The starting design was a helical minibinder of 82 residues that lay with its first and third helices against a surface made mostly of loops. That surface belonged to MliC from Flavobacteriaceae, the membrane-bound lysozyme inhibitor of c-type lysozyme. All the structures here were computed, and every change in binding is a prediction rather than a measurement.

Target sequence: MRIVSFILFVGLLHSCCTTKEKMTNDFTSGTIVHSTDENDCAYTIKVSNTENVLYLDPINLENMYMKDGLKVQFQYKSLKMKNRCNKANPISLTKMTKE

Starting design: QELELPAGAEDPEEALREFANKALEVMKRIRSKREFRRFAERQIRKLRRYARRNAGDPEVAESVKLYEAFIRNELAERFPNQ

A model of the two together, with the target as the first chain:
């Protein structure tokens, strides 16, 4: 009778790193920017205090925030949908307030 | 050509995202506010029907709400004059 030695996998501990995906839990500051350019998003958020200029496209922006120059604080998720305009990546807002 | 939301999609979130991408492509070509509003209303009805068929799935409900808001925003942003 042959006994097959089974290699024991020690340390099948799944190191569940639950912090791998960065969600924006902190509030981000920005300014609402209106554009009349047909090839642009009508409303974007210019993010404050970034090393390089960053524009975000809030696809669920509420009407009350559709005002050029409005200062806002917000939380968001990045989206995998196609960009609506070249300069701004699409996001969904989870919270927003006027500054 | 009608946009479709397949009821038996393996990944409902992907199906909804692709529906939104296709709706955006069509909306970019529509020049009439009246035609745009009719198209948007049809897509919103499809999204709401999809949510009803998937009642009890909070991920679907959240995505339907998001893409409904997206379509309404496209109408408001494209034709801001009421």

From helix 1, the binder's Arg17, Asn21, Leu24 and Glu25 followed the target loop running from Lys80 to Arg84. From helix 3, Leu66, Ala69, Phe70 and Asn73 gathered around the target's Ile59 and Asn60. Salt bridges flanked this group, joining the binder's Glu62 to target Lys77 and its Glu74 and Glu77 to target Arg84.

Round 1 introduced p.Lys46Val in helix 2 and p.Val64Ala in helix 3, replacing residues that had no lasting contact with the target. The variant ranked lower, so the starting design remained the running best. Neither new residue reached the target, although elsewhere the binder's Tyr67 met target Ile59 and its Glu62 lost the salt bridge to target Lys77. Any effect of the mutations was presumably indirect.

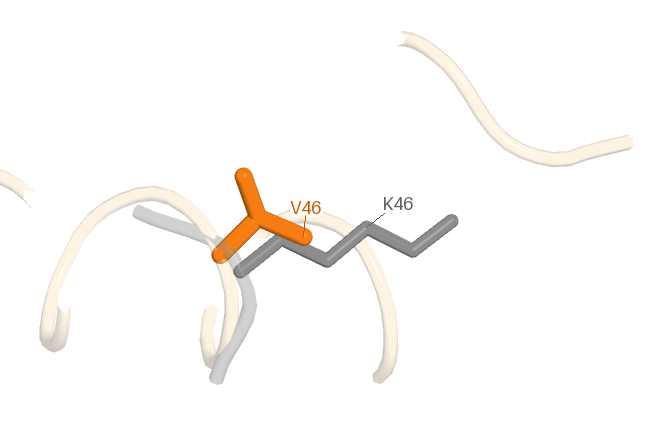
The site of p.Lys46Val, with no target residue near enough to draw; close-ups show the old side chain in gray, the new one in orange and target residues in blue. The close-ups each come from a single predicted structure, whose polar contacts are dashed; the text goes by what most predictions agree on, which may be fewer bonds.

Round 2 combined p.Arg17Ile and p.Leu24Tyr in helix 1, where Arg17 had rested on target Lys80 and Met81, and Leu24 on target Arg84. Predicted binding was stronger, and both mutations passed into the new running best. The replacements kept the same partners, and the binder's Tyr67 settled against target Ile59. Isoleucine may have helped by removing a positive charge beside a lysine, and tyrosine by offering the arginine a flat ring, but their shares could not be separated.

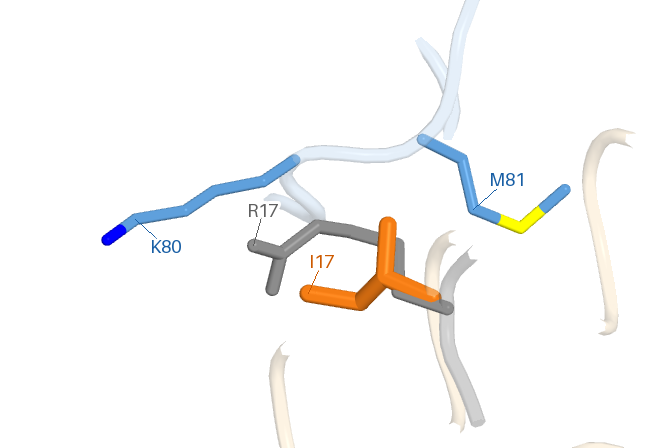
The p.Arg17Ile mutation beside target Lys80 and Met81.

Round 3 tried p.Phe70Asp and p.Asn73Phe in helix 3. Phe70 had nestled among target Ile59, Met81 and Arg84, while Asn73 had hydrogen-bonded to the backbone of target Ile59 and Leu61. The variant was predicted to bind far worse and was dropped. It could not be placed reliably on the target. Putting a charge against hydrophobic side chains and removing a backbone-binding amide were both plausible causes.

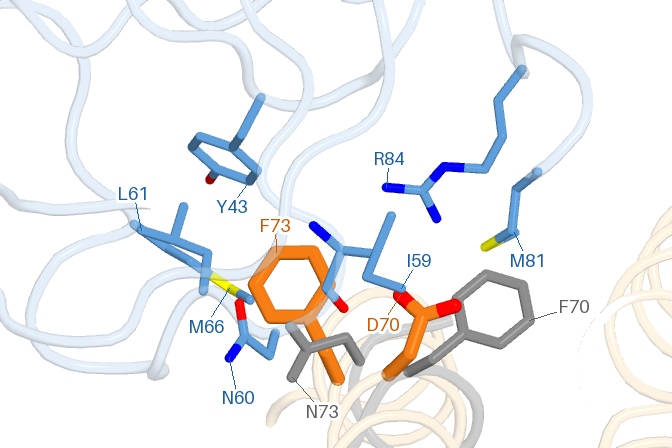
The p.Asn73Phe and p.Phe70Asp mutations laid onto the earlier pose, near target Ile59, Leu61, Met81 and Arg84.

In round 4, p.Asn21Ser shortened a helix 1 residue that hydrogen-bonded to the backbone of target Lys82, and p.Leu66Trp enlarged a helix 3 residue set among target Ile59, Asn60, Leu79 and Ser92. The pair underperformed heavily in silico and was set aside. No trustworthy arrangement of the complex emerged. Serine may have fallen short of the backbone, or tryptophan may have overfilled the leucine's niche.

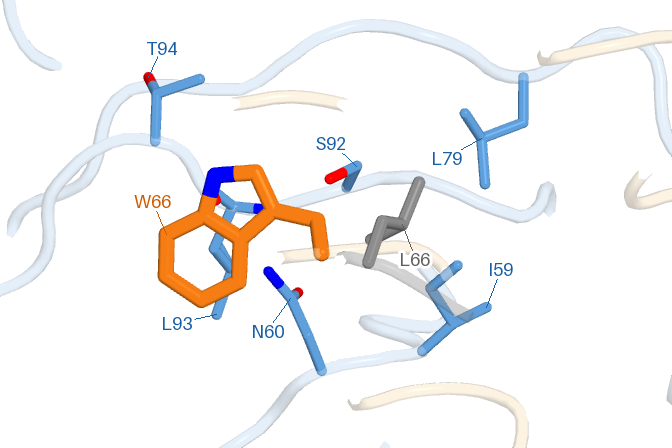
The p.Leu66Trp mutation among target Ile59, Asn60, Leu79 and Ser92.

Round 5 brought p.Leu66Tyr to that same niche, while p.Asn73Ser replaced the amide that held the backbone of target Ile59 and Leu61. Predicted binding was much weaker, and the running best stood. The binder's placement was again uncertain. A rigid ring might have fitted the niche poorly, though the shortened side chain at 73 could also have been responsible.

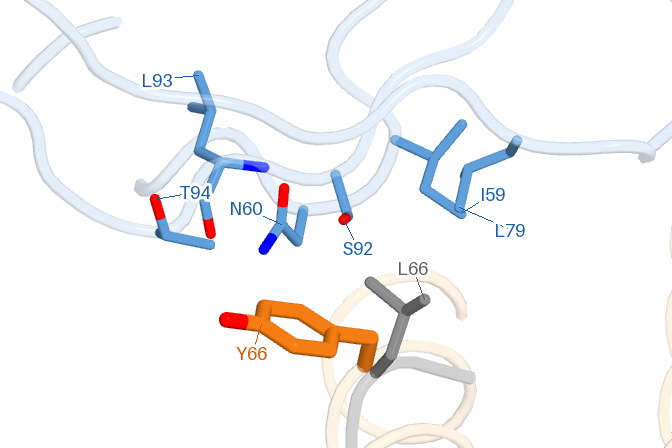
The p.Leu66Tyr mutation laid onto the earlier pose, with target Ile59, Asn60, Leu79 and Ser92.

Round 6 paired p.Tyr24Phe with p.Phe70Leu. Both old rings had leaned on target Arg84, and Phe70 had also covered target Ile59 and Met81. This variant ranked far lower and was not kept. Phe24 still lay against the arginine, and Leu70 retained target Ile59 and Arg84 but no longer reached Met81. That suggested leucine was too small to span the site, although the missing hydroxyl at 24 could not be excluded.

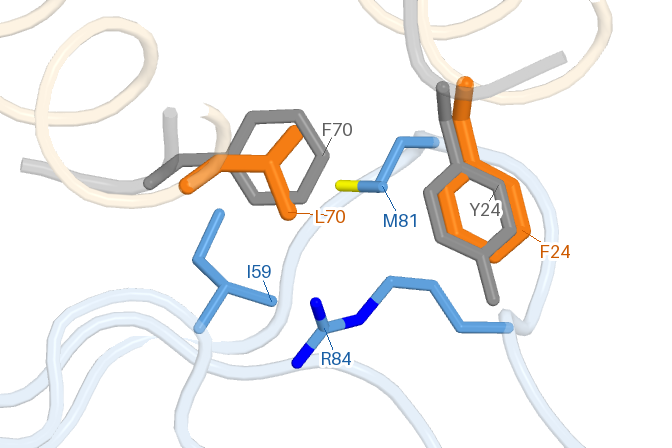
The p.Phe70Leu and p.Tyr24Phe mutations around target Ile59, Met81 and Arg84.

Round 7 made p.Leu66Ala and p.Phe70Glu, changing two residues a helical turn apart that shared contact with target Ile59. The result was predicted to bind much worse and was discarded. With no dependable pose to inspect, the likeliest explanation was that most of the hydrophobic cover for that isoleucine had gone, with a carboxylate put in its place.

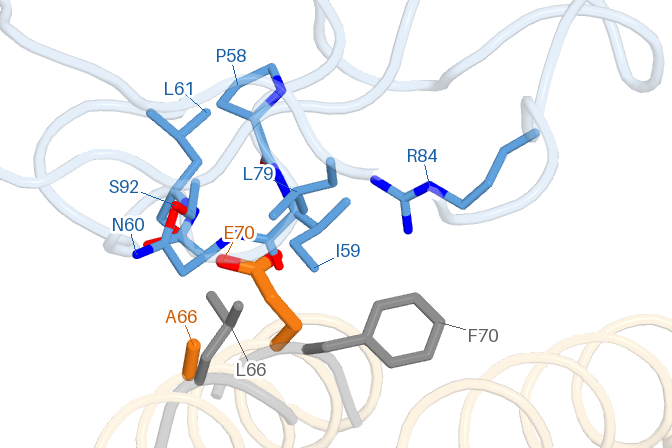
The p.Phe70Glu and p.Leu66Ala mutations laid onto the earlier pose, near target Ile59, Asn60, Leu79 and Arg84.

In round 8, p.Tyr24Phe removed the hydroxyl from the ring lying on target Arg84, and p.Glu62Gln neutralized the helix 3 partner of target Lys77. Predicted binding was essentially unchanged, as was the running best. Phe24 stayed on the arginine, whereas Gln62 made no persistent contact. The hydroxyl and the salt bridge both appeared dispensable, which pointed to p.Phe70Leu as the main cost in round 6.

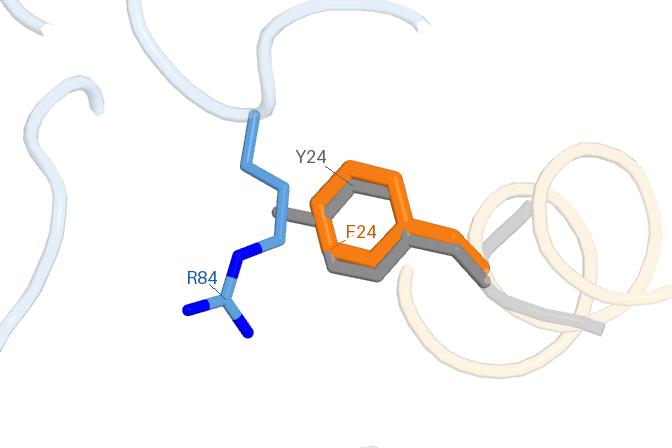
The p.Tyr24Phe mutation next to target Arg84.

Round 9 tested p.Tyr67Met and p.Phe70Trp in helix 3. Tyr67 had touched target Ile59, and Phe70 had bridged that residue to target Met81 and Arg84. The variant fell far below the running best in rank and went no further. Its position on the target was unresolved. Tryptophan may have been too bulky for the site, though the loss of the ring at 67 might have contributed.

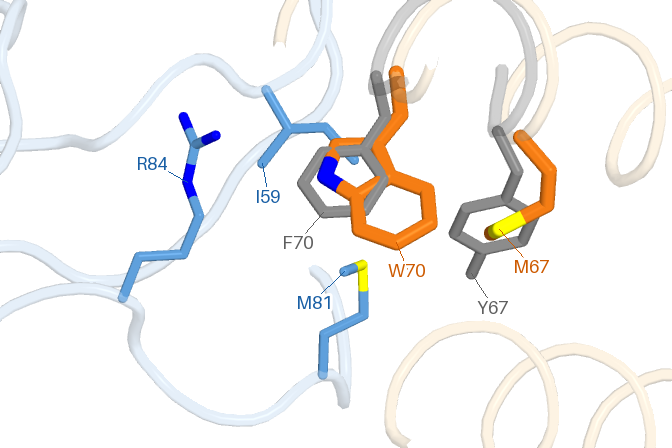
The p.Phe70Trp and p.Tyr67Met mutations with target Ile59, Met81 and Arg84.

Round 10 joined p.Asn21Ile to p.Leu66Ala, altering the hydrogen-bond partner of target Lys82 and the leucine lodged beside target Ile59 and Leu79. Much weaker predicted binding ruled the pair out. The model offered no convincing way for the proteins to meet. Isoleucine has no side-chain group for hydrogen bonding, and alanine probably left the niche empty, so either helix could have lost its hold.

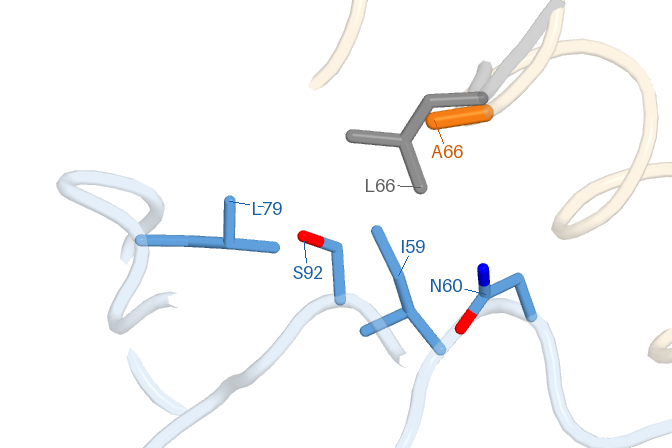
The p.Leu66Ala mutation laid onto the earlier pose, among target Ile59, Asn60, Leu79 and Ser92.

Round 11 applied p.Tyr67Phe and p.Ala69His to helix 3 residues that had rested on target Ile59 and Asn60, respectively. The variant ranked about level and was not adopted. Phe67 added target Met81 to its neighbors and His69 added the target's Glu62, while the binder's Glu77 lost touch with target Tyr43. These positions seemed to have some room for variation, though the added contacts brought no net gain.

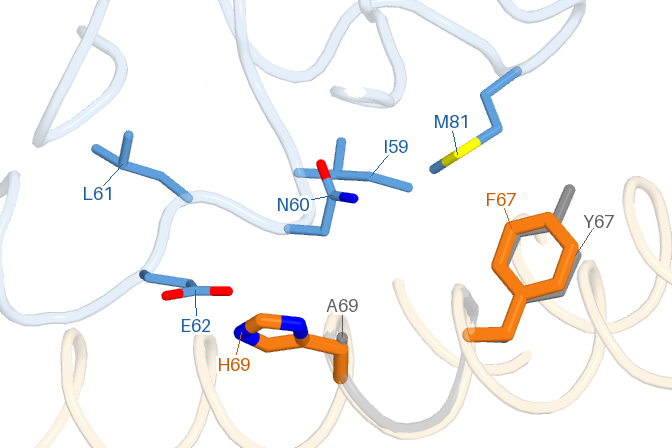
The p.Ala69His and p.Tyr67Phe mutations near target Ile59, Asn60, Glu62 and Met81.

Round 12 coupled p.Tyr67Phe, beside target Ile59, with p.Glu77Met, where the glutamate had lain against target Ala42 and Tyr43. It performed much like the running best in silico and did not replace it. Phe67 again reached target Met81 as well as Ile59, while Met77 only grazed target Ala42, Tyr43 and Arg84. This end of helix 3 apparently did not depend on the glutamate.

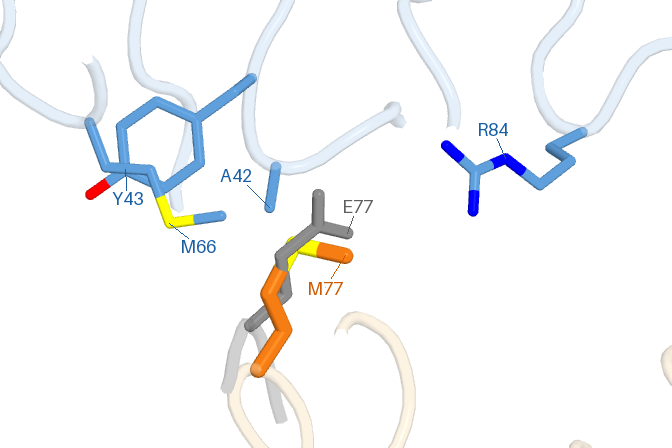
The p.Glu77Met mutation near target Ala42, Tyr43, Met66 and Arg84.

Round 13 combined p.Lys46Val in helix 2 with p.Ala76Leu in helix 3, neither old residue having held on to the target. The variant outperformed the running best in silico and took its place, carrying both mutations forward. The new residues made no stable contacts either. However, the binder's Tyr24 gained a hydrogen bond to the backbone of target Arg84, and its Glu77 recovered the salt bridge to that arginine seen at the start. A small shift in how the helices sat might have been responsible, but the contacts did not show how either mutation acted.

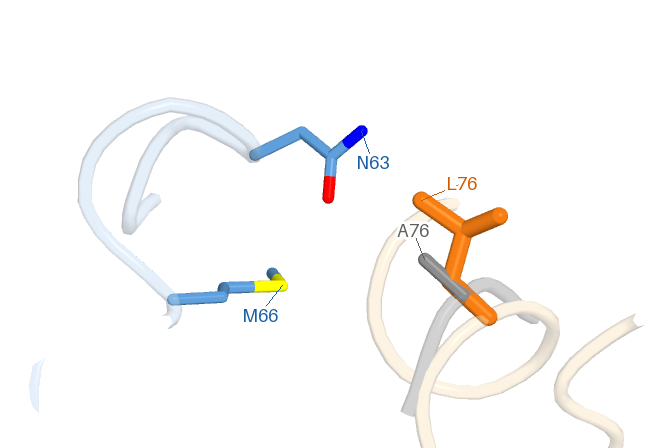
The p.Ala76Leu mutation with target Asn63 and Met66.

Round 14 placed p.Ala55Pro in the loop before helix 3 and p.Ala61Gln in the helix itself, where neither alanine had engaged the target. Predicted binding held roughly steady, and neither mutation was retained. The new side chains also stayed clear of the target, which probably explained the lack of effect.

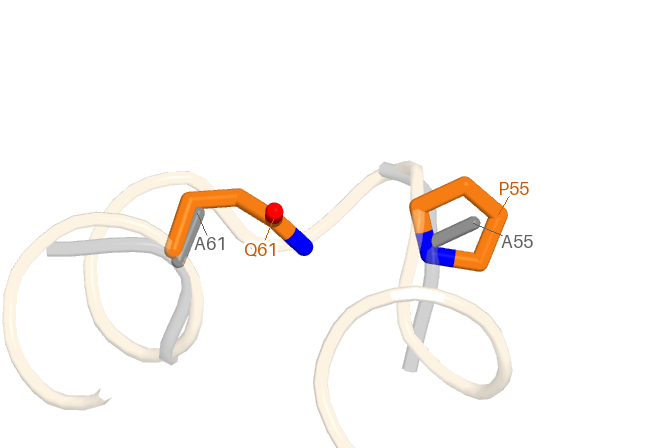
The p.Ala55Pro and p.Ala61Gln mutations, with no target residue near enough to draw.

Round 15 brought p.Ile17Ala and p.Asn21Arg to helix 1. Ile17 had lain on target Lys80 and Met81, while Asn21 had touched that methionine and bonded to the backbone of target Lys82. The variant was predicted to bind far worse, leaving the running best in place. Neither replacement kept a steady contact, and the binder's Tyr24 lost its hydrogen bond to target Arg84. Alanine was probably too short, and arginine a poor match for a loop already rich in positive charge.

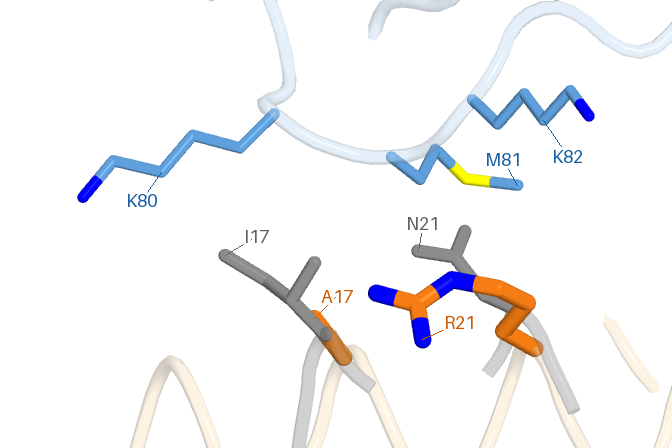
The p.Asn21Arg and p.Ile17Ala mutations facing target Lys80, Met81 and Lys82.

In round 16, p.Asn54His in helix 2 accompanied p.Ala61Gln in helix 3, both at positions without regular target contact. The ranking hardly moved, and the running best was kept. Neither His54 nor Gln61 found a partner on the target, consistent with their lying outside the interface.

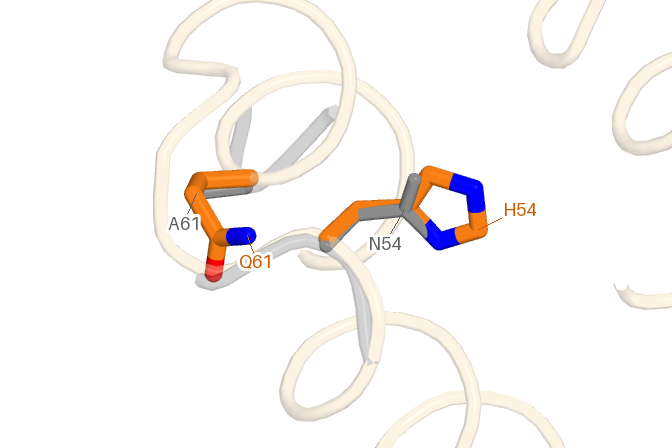
The p.Asn54His and p.Ala61Gln mutations, with no target residue within drawing range.

Round 17 tried p.Tyr24His and p.Phe70Ser. Tyr24 had lain along target Arg84 and bonded to its backbone, and Phe70 had spanned target Ile59, Met81 and Arg84. Predicted binding was weaker, so the pair was left behind. His24 preserved both of the tyrosine's interactions. Ser70 touched target Ile59 and hydrogen-bonded to Arg84 but missed Met81, and the binder's Glu77 lost its salt bridge. The new hydrogen bond probably did not repay the loss of the phenyl ring, though histidine's part was not isolated.

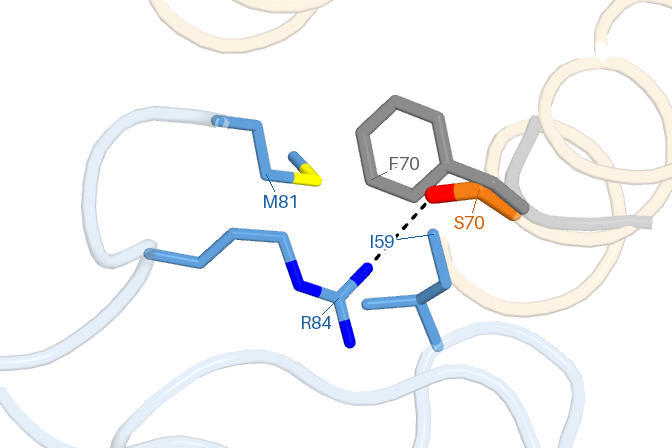
The p.Phe70Ser mutation among target Ile59, Met81 and Arg84.

Round 18 made p.Glu25Asp, shortening the helix 1 partner of target Lys82, and p.Asn73Gln, lengthening the amide bonded to the backbone of target Ile59 and Leu61. The variant underperformed in silico and was not taken up. Asp25 kept its salt bridge. Gln73 bonded to the backbone of target Pro58, Asn60 and Leu61 and pressed against target Ile59, Leu61 and Met66, while the binder's Glu77 lost its salt bridge to target Arg84. The longer amide may have nudged helix 3 aside despite its wider contacts, although a cost from the aspartate remained possible.

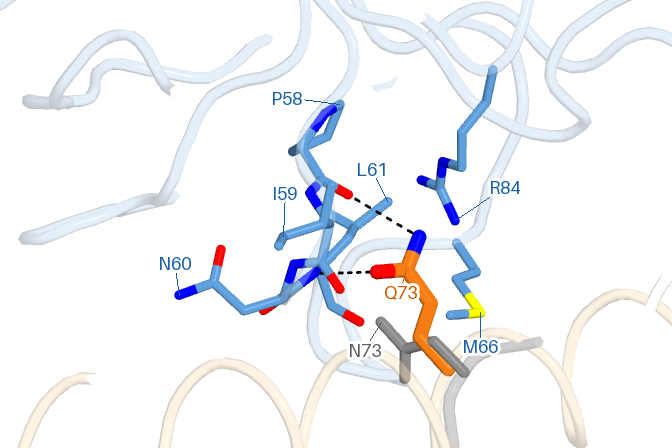
The p.Asn73Gln mutation with target Pro58, Ile59, Asn60, Leu61 and Met66.

The best design overall came from round 13. It carried p.Arg17Ile, p.Leu24Tyr, p.Lys46Val and p.Ala76Leu, ranked far higher than the start, and had a confidently predicted interface.

Final design: QELELPAGAEDPEEALIEFANKAYEVMKRIRSKREFRRFAERQIRVLRRYARRNAGDPEVAESVKLYEAFIRNELLERFPNQ

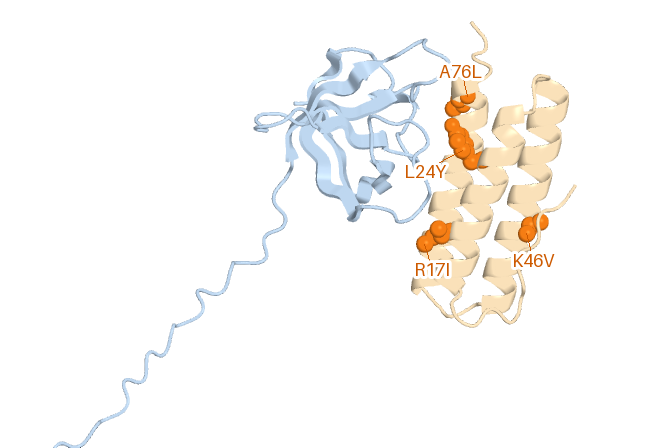
The final complex, with the target in pale blue, the binder in pale orange and the side chains that differ from the start as orange spheres.

For this target, the predictions favored a closely fitted hydrophobic center, with binder Leu66 in the niche beside target Ile59 and Leu79, and binder Phe70 spanning target Ile59, Met81 and Arg84. Around it they favored asparagines at binder positions 21 and 73, bonded to exposed loop backbone. Every variant that altered any of these four ranked lower, though each carried a second mutation.

Along the target's basic loop, the preferred design offered isoleucine at 17 and an aromatic ring at 24, with Glu25, Glu74 and Glu77 meeting the positive charges. Binder positions 62, 69 and 77 seemed more forgiving, as did phenylalanine at 67, while Val46 and Leu76 helped as a pair without an evident direct contact. The predictions argued against resizing the side chains at 66 and 70, making 70 polar or charged, replacing either asparagine, or assuming that extra contacts would make a better fit.